# Reshaping a minibinder against Arabidopsis AT4g15750

The target is the Arabidopsis protein AT4g15750 (dl3915c), and the starting design is a helical minibinder of 78 residues.

Target sequence: MTNPMIMVMLLLFLVMSTRADEELIKTECNHTEYQNVCLFCLEADPISFNIDRAGLVNIIIHCLGSQLDVLINTVTSLKLMKGEGEANENVLKDCVTGFAIAQLRLQGANIDLITLNYDKAYELVKTALNYPRTCEENLQKLKFKDSSDVYDDILAYSQLTSVAKTLIHRL

Starting design: DEETALEELARAFREGDPPDAEKLRKILKGLNLSDSEVDEMVDFLARVFDAGKNGNPDGISKVVRQFMSILRILAELQ

A model of the two together, with the target as the first chain:
């Protein structure tokens, strides 16, 4: 029915391919400060097991973009709740504006990665973090009472930023 | 007025027409964005359309839709 030599060669190829892809993800994430955050992002996307280091960076930046979507939705929901004074509303509005600008910087970084401008991509990812950080600082100055969702979401973004910066530098 | 401007912008994007930078700046200034923020968004769209000329129209459509979603959120915050 089937040539046993061909079956053995196909099994060896499959085993070697699977281990190489898994090993690349582990190797890249082992260079990062937040290895579990790196692994969680990359392993959640099945394309990660079939792609190179530049593609892995693209997937990490996609996770950053998704985290900004979470932040925008969280803060927009808080702003729609019955008002807590105009100063608080203005800070929340400035937060969402900053998250939107950070999103555009991340998309710019993806374009720079495609065009092999790695230094520029690094700077866009690095400076995109300024917007969640400024939002966090302003919320803390207002002593904004929060269920911790916003601050936890900003922390997650910061950890993903550290991962992205490390991996971009390895290109 | 903001809703009408956003619909005109959305229509231009669907037809594959990059907006005039001056029109886009006017729309963005109406969303109470700083000059620096307006410049970044204008520059971003210019880079998106330039990348689309190099052969990724499906990726451009997704980025443009995300951009419009962000603009609608900013308009609702007004």
């Amino acid at each position: 029915m089937t040539n046993p030599m061909i079956m053995v060669m196909l099994l060896l190829f499959l085993v070697m391919s699977t281990r190489a892809d898994e090993e690349l993800i582990k190797t890249e994430c082992n260079h990062t400060e937040y290895q579990n955050v790196c692994l969680f992002c990359l392993e959640a996307d099945p394309i990660s097991f079939n792609i190179d280091r530049a593609g892995l960076v693209n997937i990490i930046i996609h996770c950053l973009g998704s985290q900004l979507d979470v932040l925008i939705n969280t803060v927009t929901s808080l702003k729609l709740m019955k008002g807590e004074g105009e100063a608080n509303e203005n800070v929340l509005k400035d937060c969402v504006t900053g998250f939107a600008i950070a999103q555009l910087r991340l998309q710019g970084a993806n374009i720079d990665l495609i065009t092999l401008n790695y230094d520029k991509a690094y700077e866009l990812v690095k400076t995109a973090l300024n917007y969640p950080r400024t939002c966090e600082e302003n919320l803390q100055k207002l002593k904004f009472k929060d269920s911790s969702d916003v601050y936890d979401d900003i922390l997650a973004y910061s950890q993903l930023t550290s991962v992205a910066k490390t991996l971009i530098h390895r290109l | 007025d903001e809703e009408t401007a956003l619909e005109e912008l959305a229509r231009a994007f669907r037809e594959g027409d990059p907006p005039d930078a001056e029109k886009l700046r006017k729309i963005l200034k109406g969303l109470n964005l700083s000059d620096s923020e307006v410049d970044e968004m204008v520059d971003f769209l210019a880079r998106v359309f330039d990348a689309g000329k190099n052969g990724n129209p499906d990726g451009i459509s997704k980025v443009v839709r995300q951009f419009m979603s962000i603009l609608r959120i900013l308009a609702e915050l007004q």

The binder rests its third and fourth helices against a helical face of the target. Binder Met41, Phe44, Phe67 and Ile70 gather around target Leu104, while binder Glu40 and Arg47 form salt bridges with target Arg105 and Asp112, respectively. Binder Glu37, Ile73, Leu74 and Leu77 extend the contact toward one end.

Every structure and outcome here is a computational prediction, not a measurement. Each variant is built on the running best and compared with it, and all mutations are in the binder.

## The two contact helices

Problem: What do R47W in helix 3 and F67W in helix 4 do together?

Solution: The calculation strongly disfavors them. Arg47 and Phe67 previously met target Asp112 and Leu104, but the variant cannot be placed reliably. Lost charge pairing or crowding by tryptophan could be responsible.

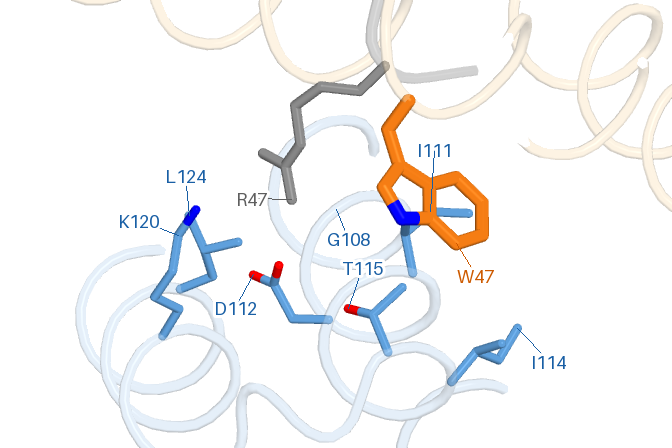
R47W near target Ile111 and Asp112, with the old side chain gray, the new one orange and target residues blue. Throughout, dashed lines are the polar contacts of just the one model drawn; the discussion ignores those that don't recur across predictions.

Problem: How do E37L and F44R, both in helix 3, fare?

Solution: The pair is favored and becomes the running best. Leu37 only grazes target Ile101, which Glu37 lay against, and Arg105. Arg44 leaves target Leu104 and Gln107 for Gly108, Ile111 and Leu124, and forms a salt bridge with Asp112. The whole binder repositions, so neither mutation can take the credit alone.

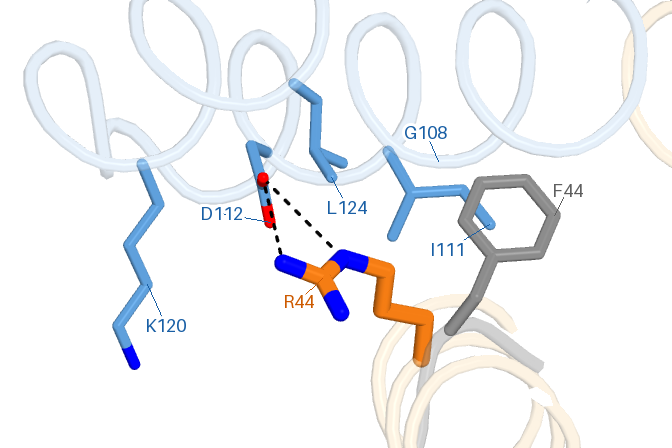
F44R near target Gly108, Ile111 and Asp112, with the old binder laid onto the new pose.

Problem: What happens with I73T in helix 4?

Solution: The calculation favors it, and it is carried forward. Ile73 only brushed target Ala100 and Gln103, and Thr73 brushes just Ala100. A smaller, polar side chain may suit this exposed edge, though the contacts do not explain the gain.

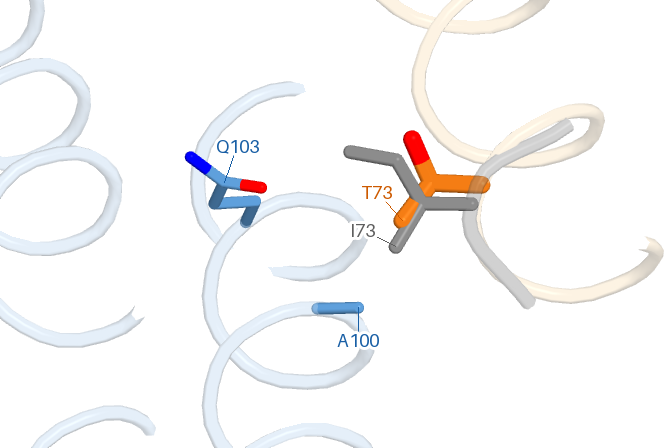
I73T beside target Ala100 and Gln103.

## Around target Leu104 and Gln107

Problem: What comes of R44F, which restores the original residue, with Q66A in helix 4?

Solution: This variant is favored and takes over as the running best. Position 44 gives up its salt bridge, but the phenylalanine spans target Leu104, Gln107, Gly108 and Ile111. Ala66 keeps the contact Gln66 had with target Gln107. The binder shifts again, bringing Leu37 against target Ala100. The ring plausibly suits the flat surface over the glycine, though the alanine may also contribute.

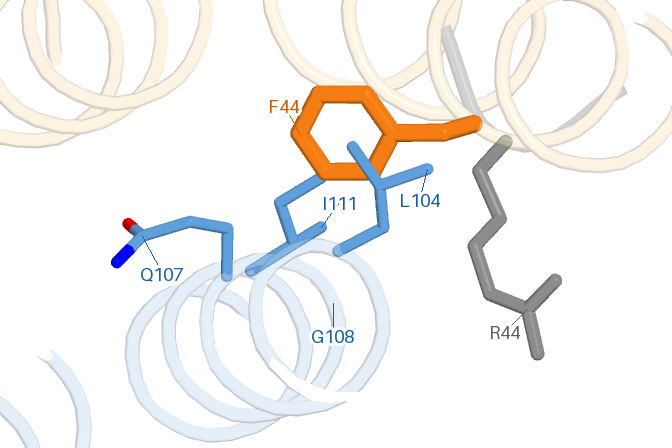
R44F among target Leu104, Gln107, Gly108 and Ile111, with the old binder laid onto the new pose.

Problem: How does helix 3 respond to F44Q and R47Q?

Solution: They are strongly disfavored. Gln44 still touches target Leu104 and hydrogen-bonds to Arg105, but leaves the rest of the ring's site. Gln47 keeps no steady contact, losing target Ile111 and Asp112. As the binder moves, its Glu40 also parts from Arg105. The new hydrogen bond seems poor compensation.

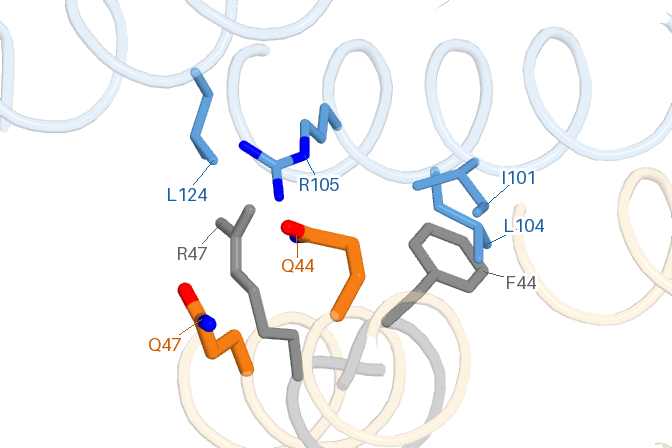
F44Q and R47Q near target Leu104 and Arg105, with the old binder laid onto the new pose.

Problem: What about A66R and I70F in helix 4?

Solution: The calculation disfavors the pair. Arg66 touches target Gln107 as alanine did, while Phe70 adds target Ala100 and Leu104 to the Gln103 contact of Ile70. Binder Arg47 slips from target Ile111 toward Gly108. The extra bulk may disturb how the helices sit.

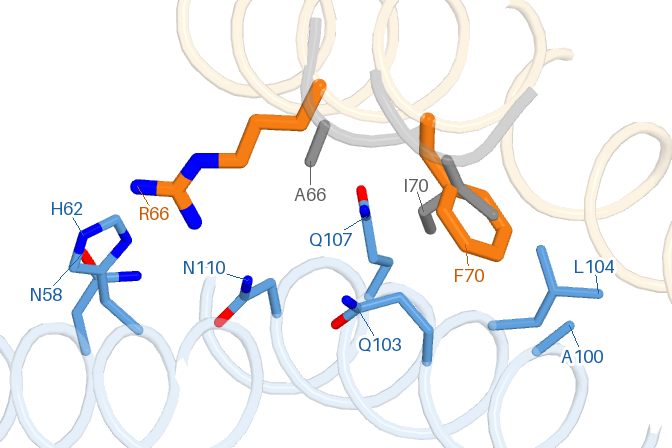
I70F and A66R near target Gln103, Leu104 and Gln107.

## Along the flanks of the interface

Problem: How do L37F in helix 3 and L74K in helix 4 fare together?

Solution: They are heavily disfavored. Both leucines lay against target Ala100, with Leu37 also reaching Thr97, and the variant has no dependable placement. A rigid ring or a charge could each disrupt this largely nonpolar patch.

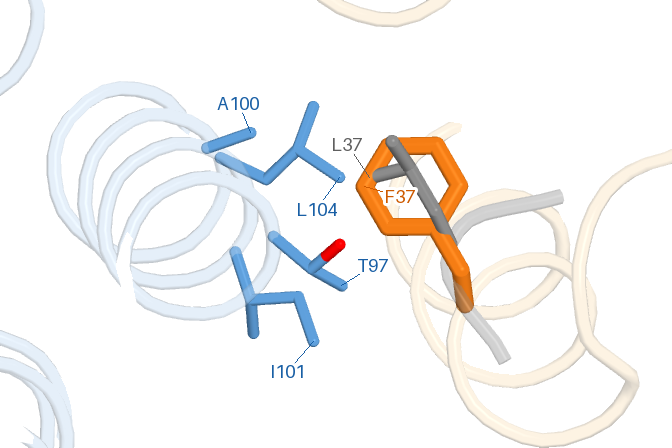
L37F near target Thr97, Ala100 and Ile101.

Problem: What follows from R47I with G59K, at the start of helix 4?

Solution: The calculation disfavors this variant by a wide margin. Ile47 retains target Ile111 but cannot pair with Asp112. Lys59 lies against target Ile114, which glycine only skimmed. The lost salt bridge is a likely cost, although replacing a flexible glycine may also matter.

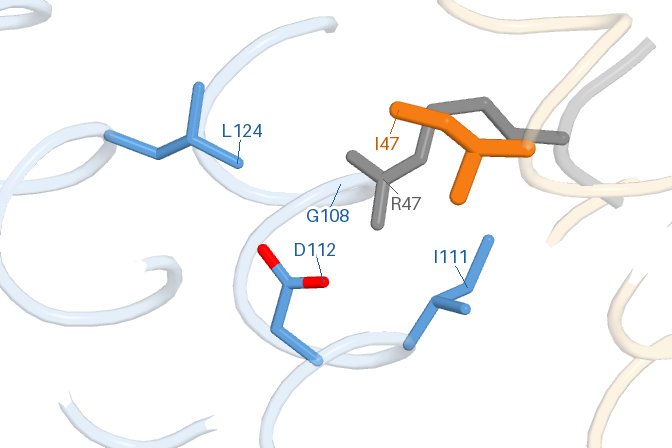
R47I beside target Ile111 and Asp112.

Problem: What is the effect of E40L in helix 3 with A66L in helix 4?

Solution: The pair is strongly disfavored. Leu40 keeps target Ile101 and adds Leu104, but forfeits the salt bridge to Arg105. Leu66 still meets target Gln107, while binder Phe44 and Arg47 both lose Ile111. More hydrophobic surface does not appear to offset these losses.

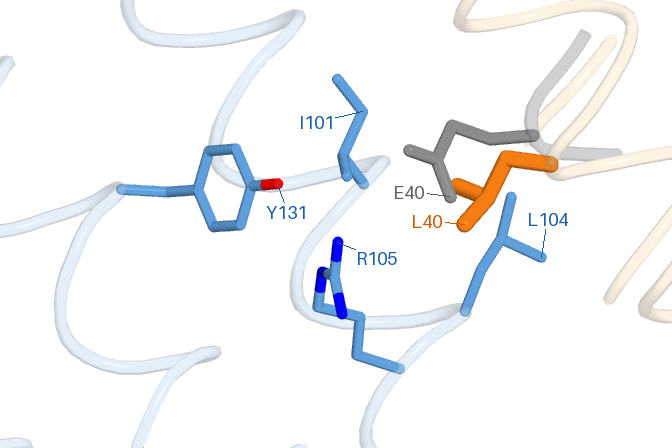
E40L near target Ile101, Leu104 and Arg105.

Problem: What about S34L, in the loop before helix 3, with L77K at the end of helix 4?

Solution: The calculation is essentially indifferent, and the running best stays. Both original residues made only glancing contact. Leu34 now rests on target Lys93 and Thr97, while Lys77 touches target Thr76 and hydrogen-bonds to target Asn73. Such exposed rim contacts may be worth little.

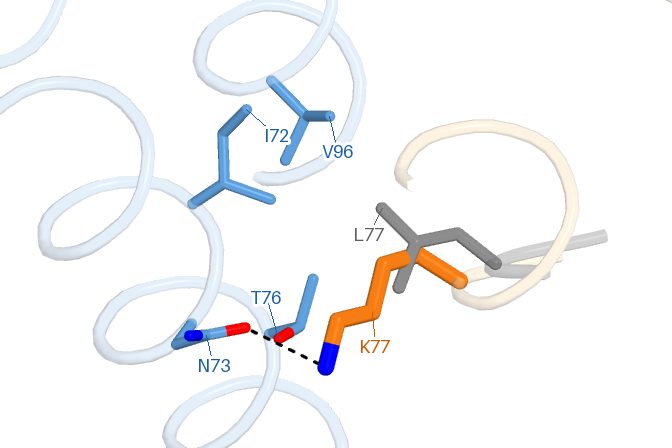
L77K near target Ile72, Asn73 and Thr76.

## Helix 3 and its neighbors

Problem: What does L37A do on its own?

Solution: It is strongly disfavored. Leu37 covered target Thr97 and Ala100, whereas Ala37 touches Ile101 instead. Because this is a single mutation, the loss belongs to position 37, where alanine is probably too short to fill the space between the helices.

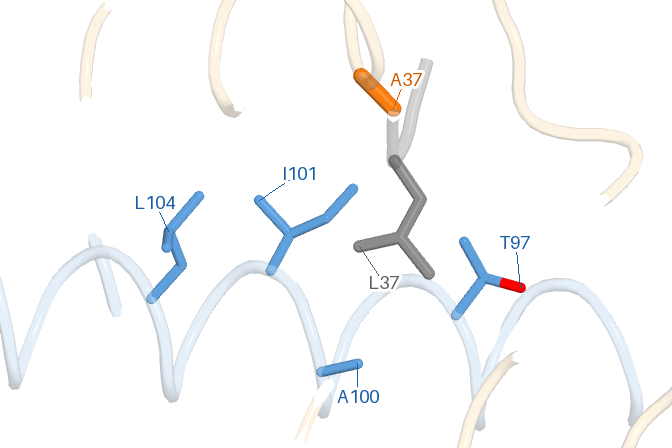
L37A near target Thr97, Ala100 and Ile101.

Problem: How do the adjacent mutations E40A and M41L fare?

Solution: The calculation strongly disfavors them. Glu40 engaged target Ile101 and Arg105, and Met41 lightly touched Leu104, but no reliable complex emerges for the variant. Removing the acid may be the cause, though branched leucine could also fit poorly in place of methionine.

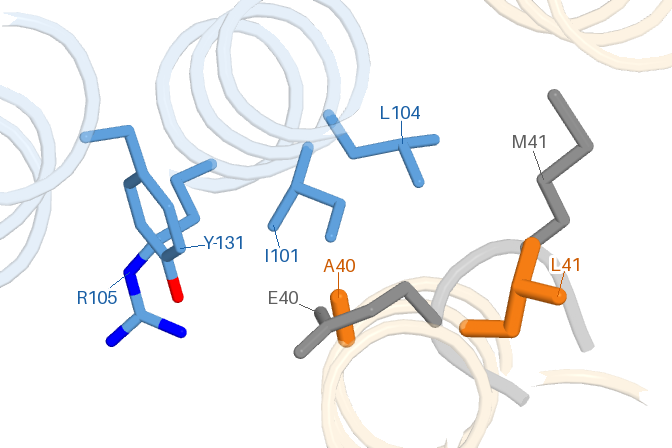
E40A and M41L near target Ile101, Leu104 and Arg105.

Problem: What happens when R47M accompanies A66V?

Solution: This variant is disfavored. Met47 keeps target Ile111 and adds Gly108, but has no charge for Asp112. Val66 reaches target Gln103 as well as Gln107. Methionine seems to mimic only arginine's nonpolar stem, and valine is less suited to a helix than alanine.

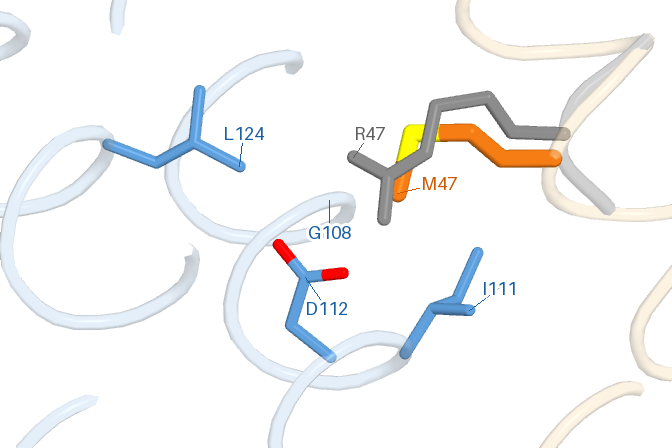
R47M near target Gly108, Ile111 and Asp112.

Problem: What is the result of F44W with F67W?

Solution: The tryptophans are heavily disfavored. Trp44 keeps target Gly108 but trades Leu104, Gln107 and Ile111 for Arg105 and Leu124. Trp67 retains target Leu104, hydrogen-bonds to its backbone and adds Gln107. The center may lack room for the larger rings.

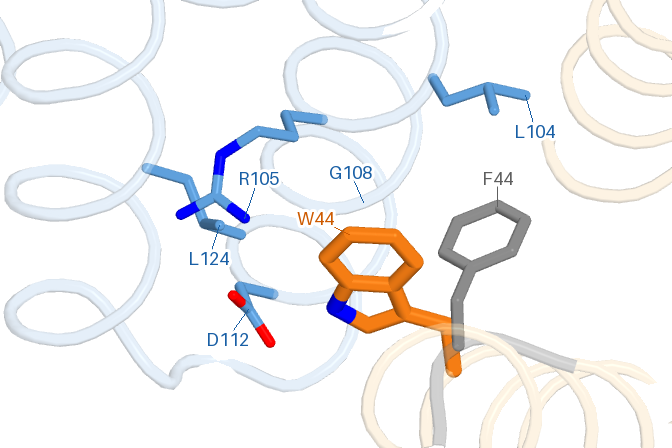
F44W near target Arg105, Gly108 and Leu124, with the old binder laid onto the new pose.

## The charged positions

Problem: How do E40R and R47V fare together?

Solution: They are disfavored by a large margin, with no trustworthy placement. Neither original salt bridge can form: Arg40 would bring a like charge toward target Arg105, and Val47 offers none to target Asp112.

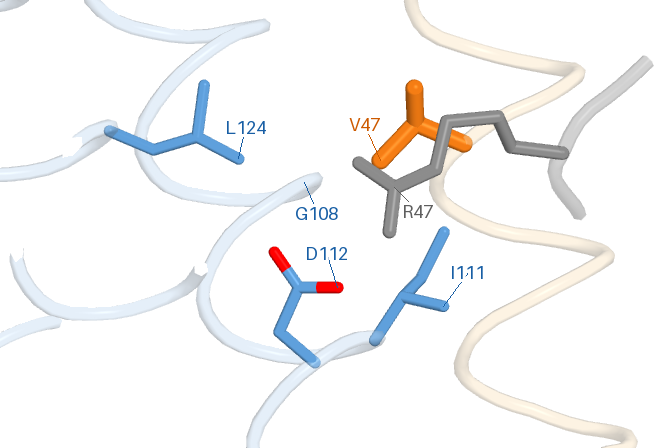
R47V near target Ile111 and Asp112, with the variant laid onto the earlier design's pose.

Problem: What comes of L24I in helix 2 with R47K?

Solution: The calculation favors the pair, which becomes the running best. Lys47 preserves arginine's contact with target Ile111 and its salt bridge to Asp112, and also lies against Gly108. Its slimmer chain may fit more closely. Position 24 has no steady target contact before or after, but could act through the binder's fold.

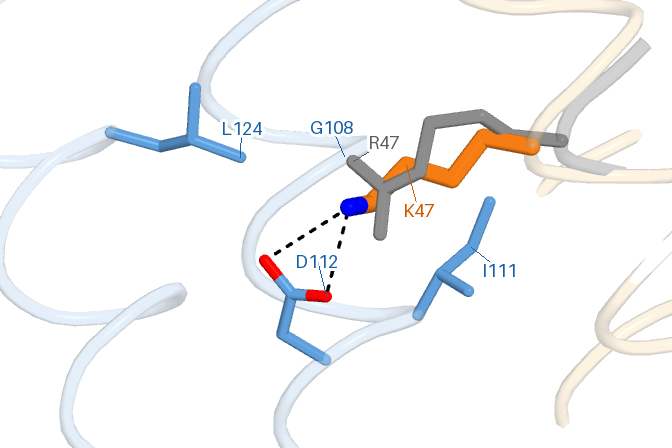
R47K beside target Gly108, Ile111 and Asp112.

## The nonpolar face

Problem: What does I70S do in helix 4?

Solution: It is disfavored. Ile70 rested against target Gln103, while Ser70 makes no lasting contact. Binder Ile60 gains target Ile111, but this apparently does not make up for the gap left by a short, polar side chain.

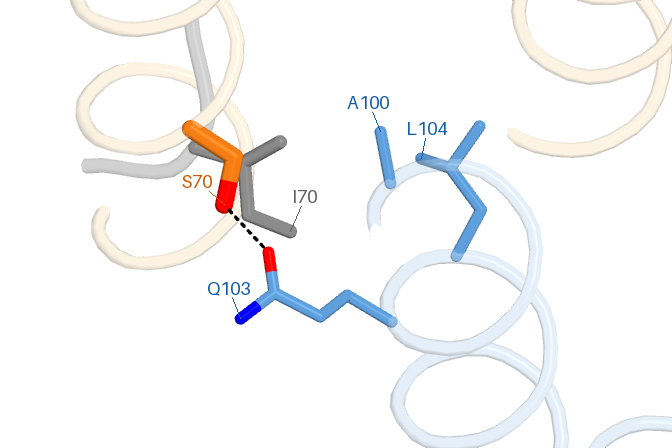
I70S near target Ala100, Gln103 and Leu104.

Problem: What is the effect of F44V with L74A?

Solution: The calculation strongly disfavors the combination. Val44 retains only target Leu104 from the ring's broad footprint, and Ala74 no longer reaches target Ala100. Shrinking both probably leaves too much of the target's nonpolar surface uncovered.

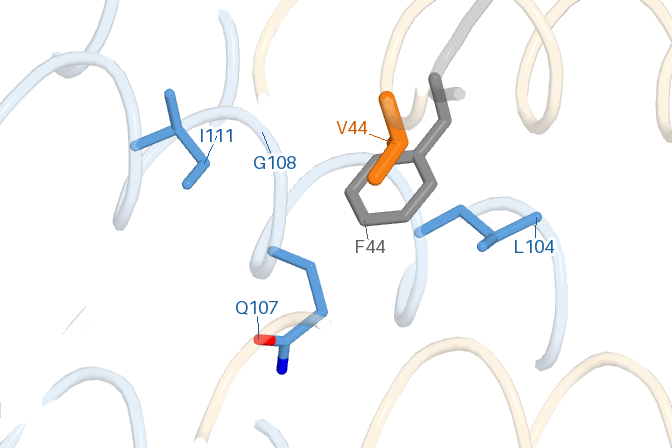
F44V near target Leu104, Gln107, Gly108 and Ile111.

## The final design

The overall best carries L24I, E37L, R47K, Q66A and I73T, with Phe44 restored. The calculation strongly favors it over the start and models its interface with confidence.

Final design: DEETALEELARAFREGDPPDAEKIRKILKGLNLSDSLVDEMVDFLAKVFDAGKNGNPDGISKVVRAFMSILRTLAELQ

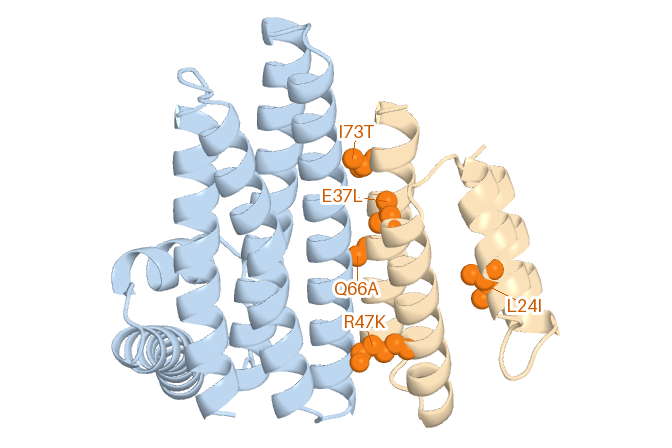
The whole final complex, with the target pale blue, the binder pale orange and side chains that differ from the start as orange spheres.

## What this target wants from a binder

The predictions favor a close-fitting nonpolar center: binder Phe44 across target Leu104, Gln107, Gly108 and Ile111, with binder Met41 and Phe67 also on Leu104. Binder Leu37 and Leu74 cover target Ala100, and binder Ile70 meets target Gln103. At the other end, binder Val48 and Val63 touch target Ile111, and binder Asn56 touches Ile114.

They also favor complementary charges, with glutamate at binder position 40 for target Arg105 and a long basic side chain at 47 for target Asp112. The best design has lysine there, alanine at 66 and threonine at 73.

The clearest things to avoid are alanine at 37 and serine at 70, each disfavored alone. Variants that remove the charge at 40 or 47, put tryptophan at 44 or 67, shrink 44 or enlarge 66 are also disfavored, though that evidence comes from paired mutations. Added contacts alone do not earn a better prediction.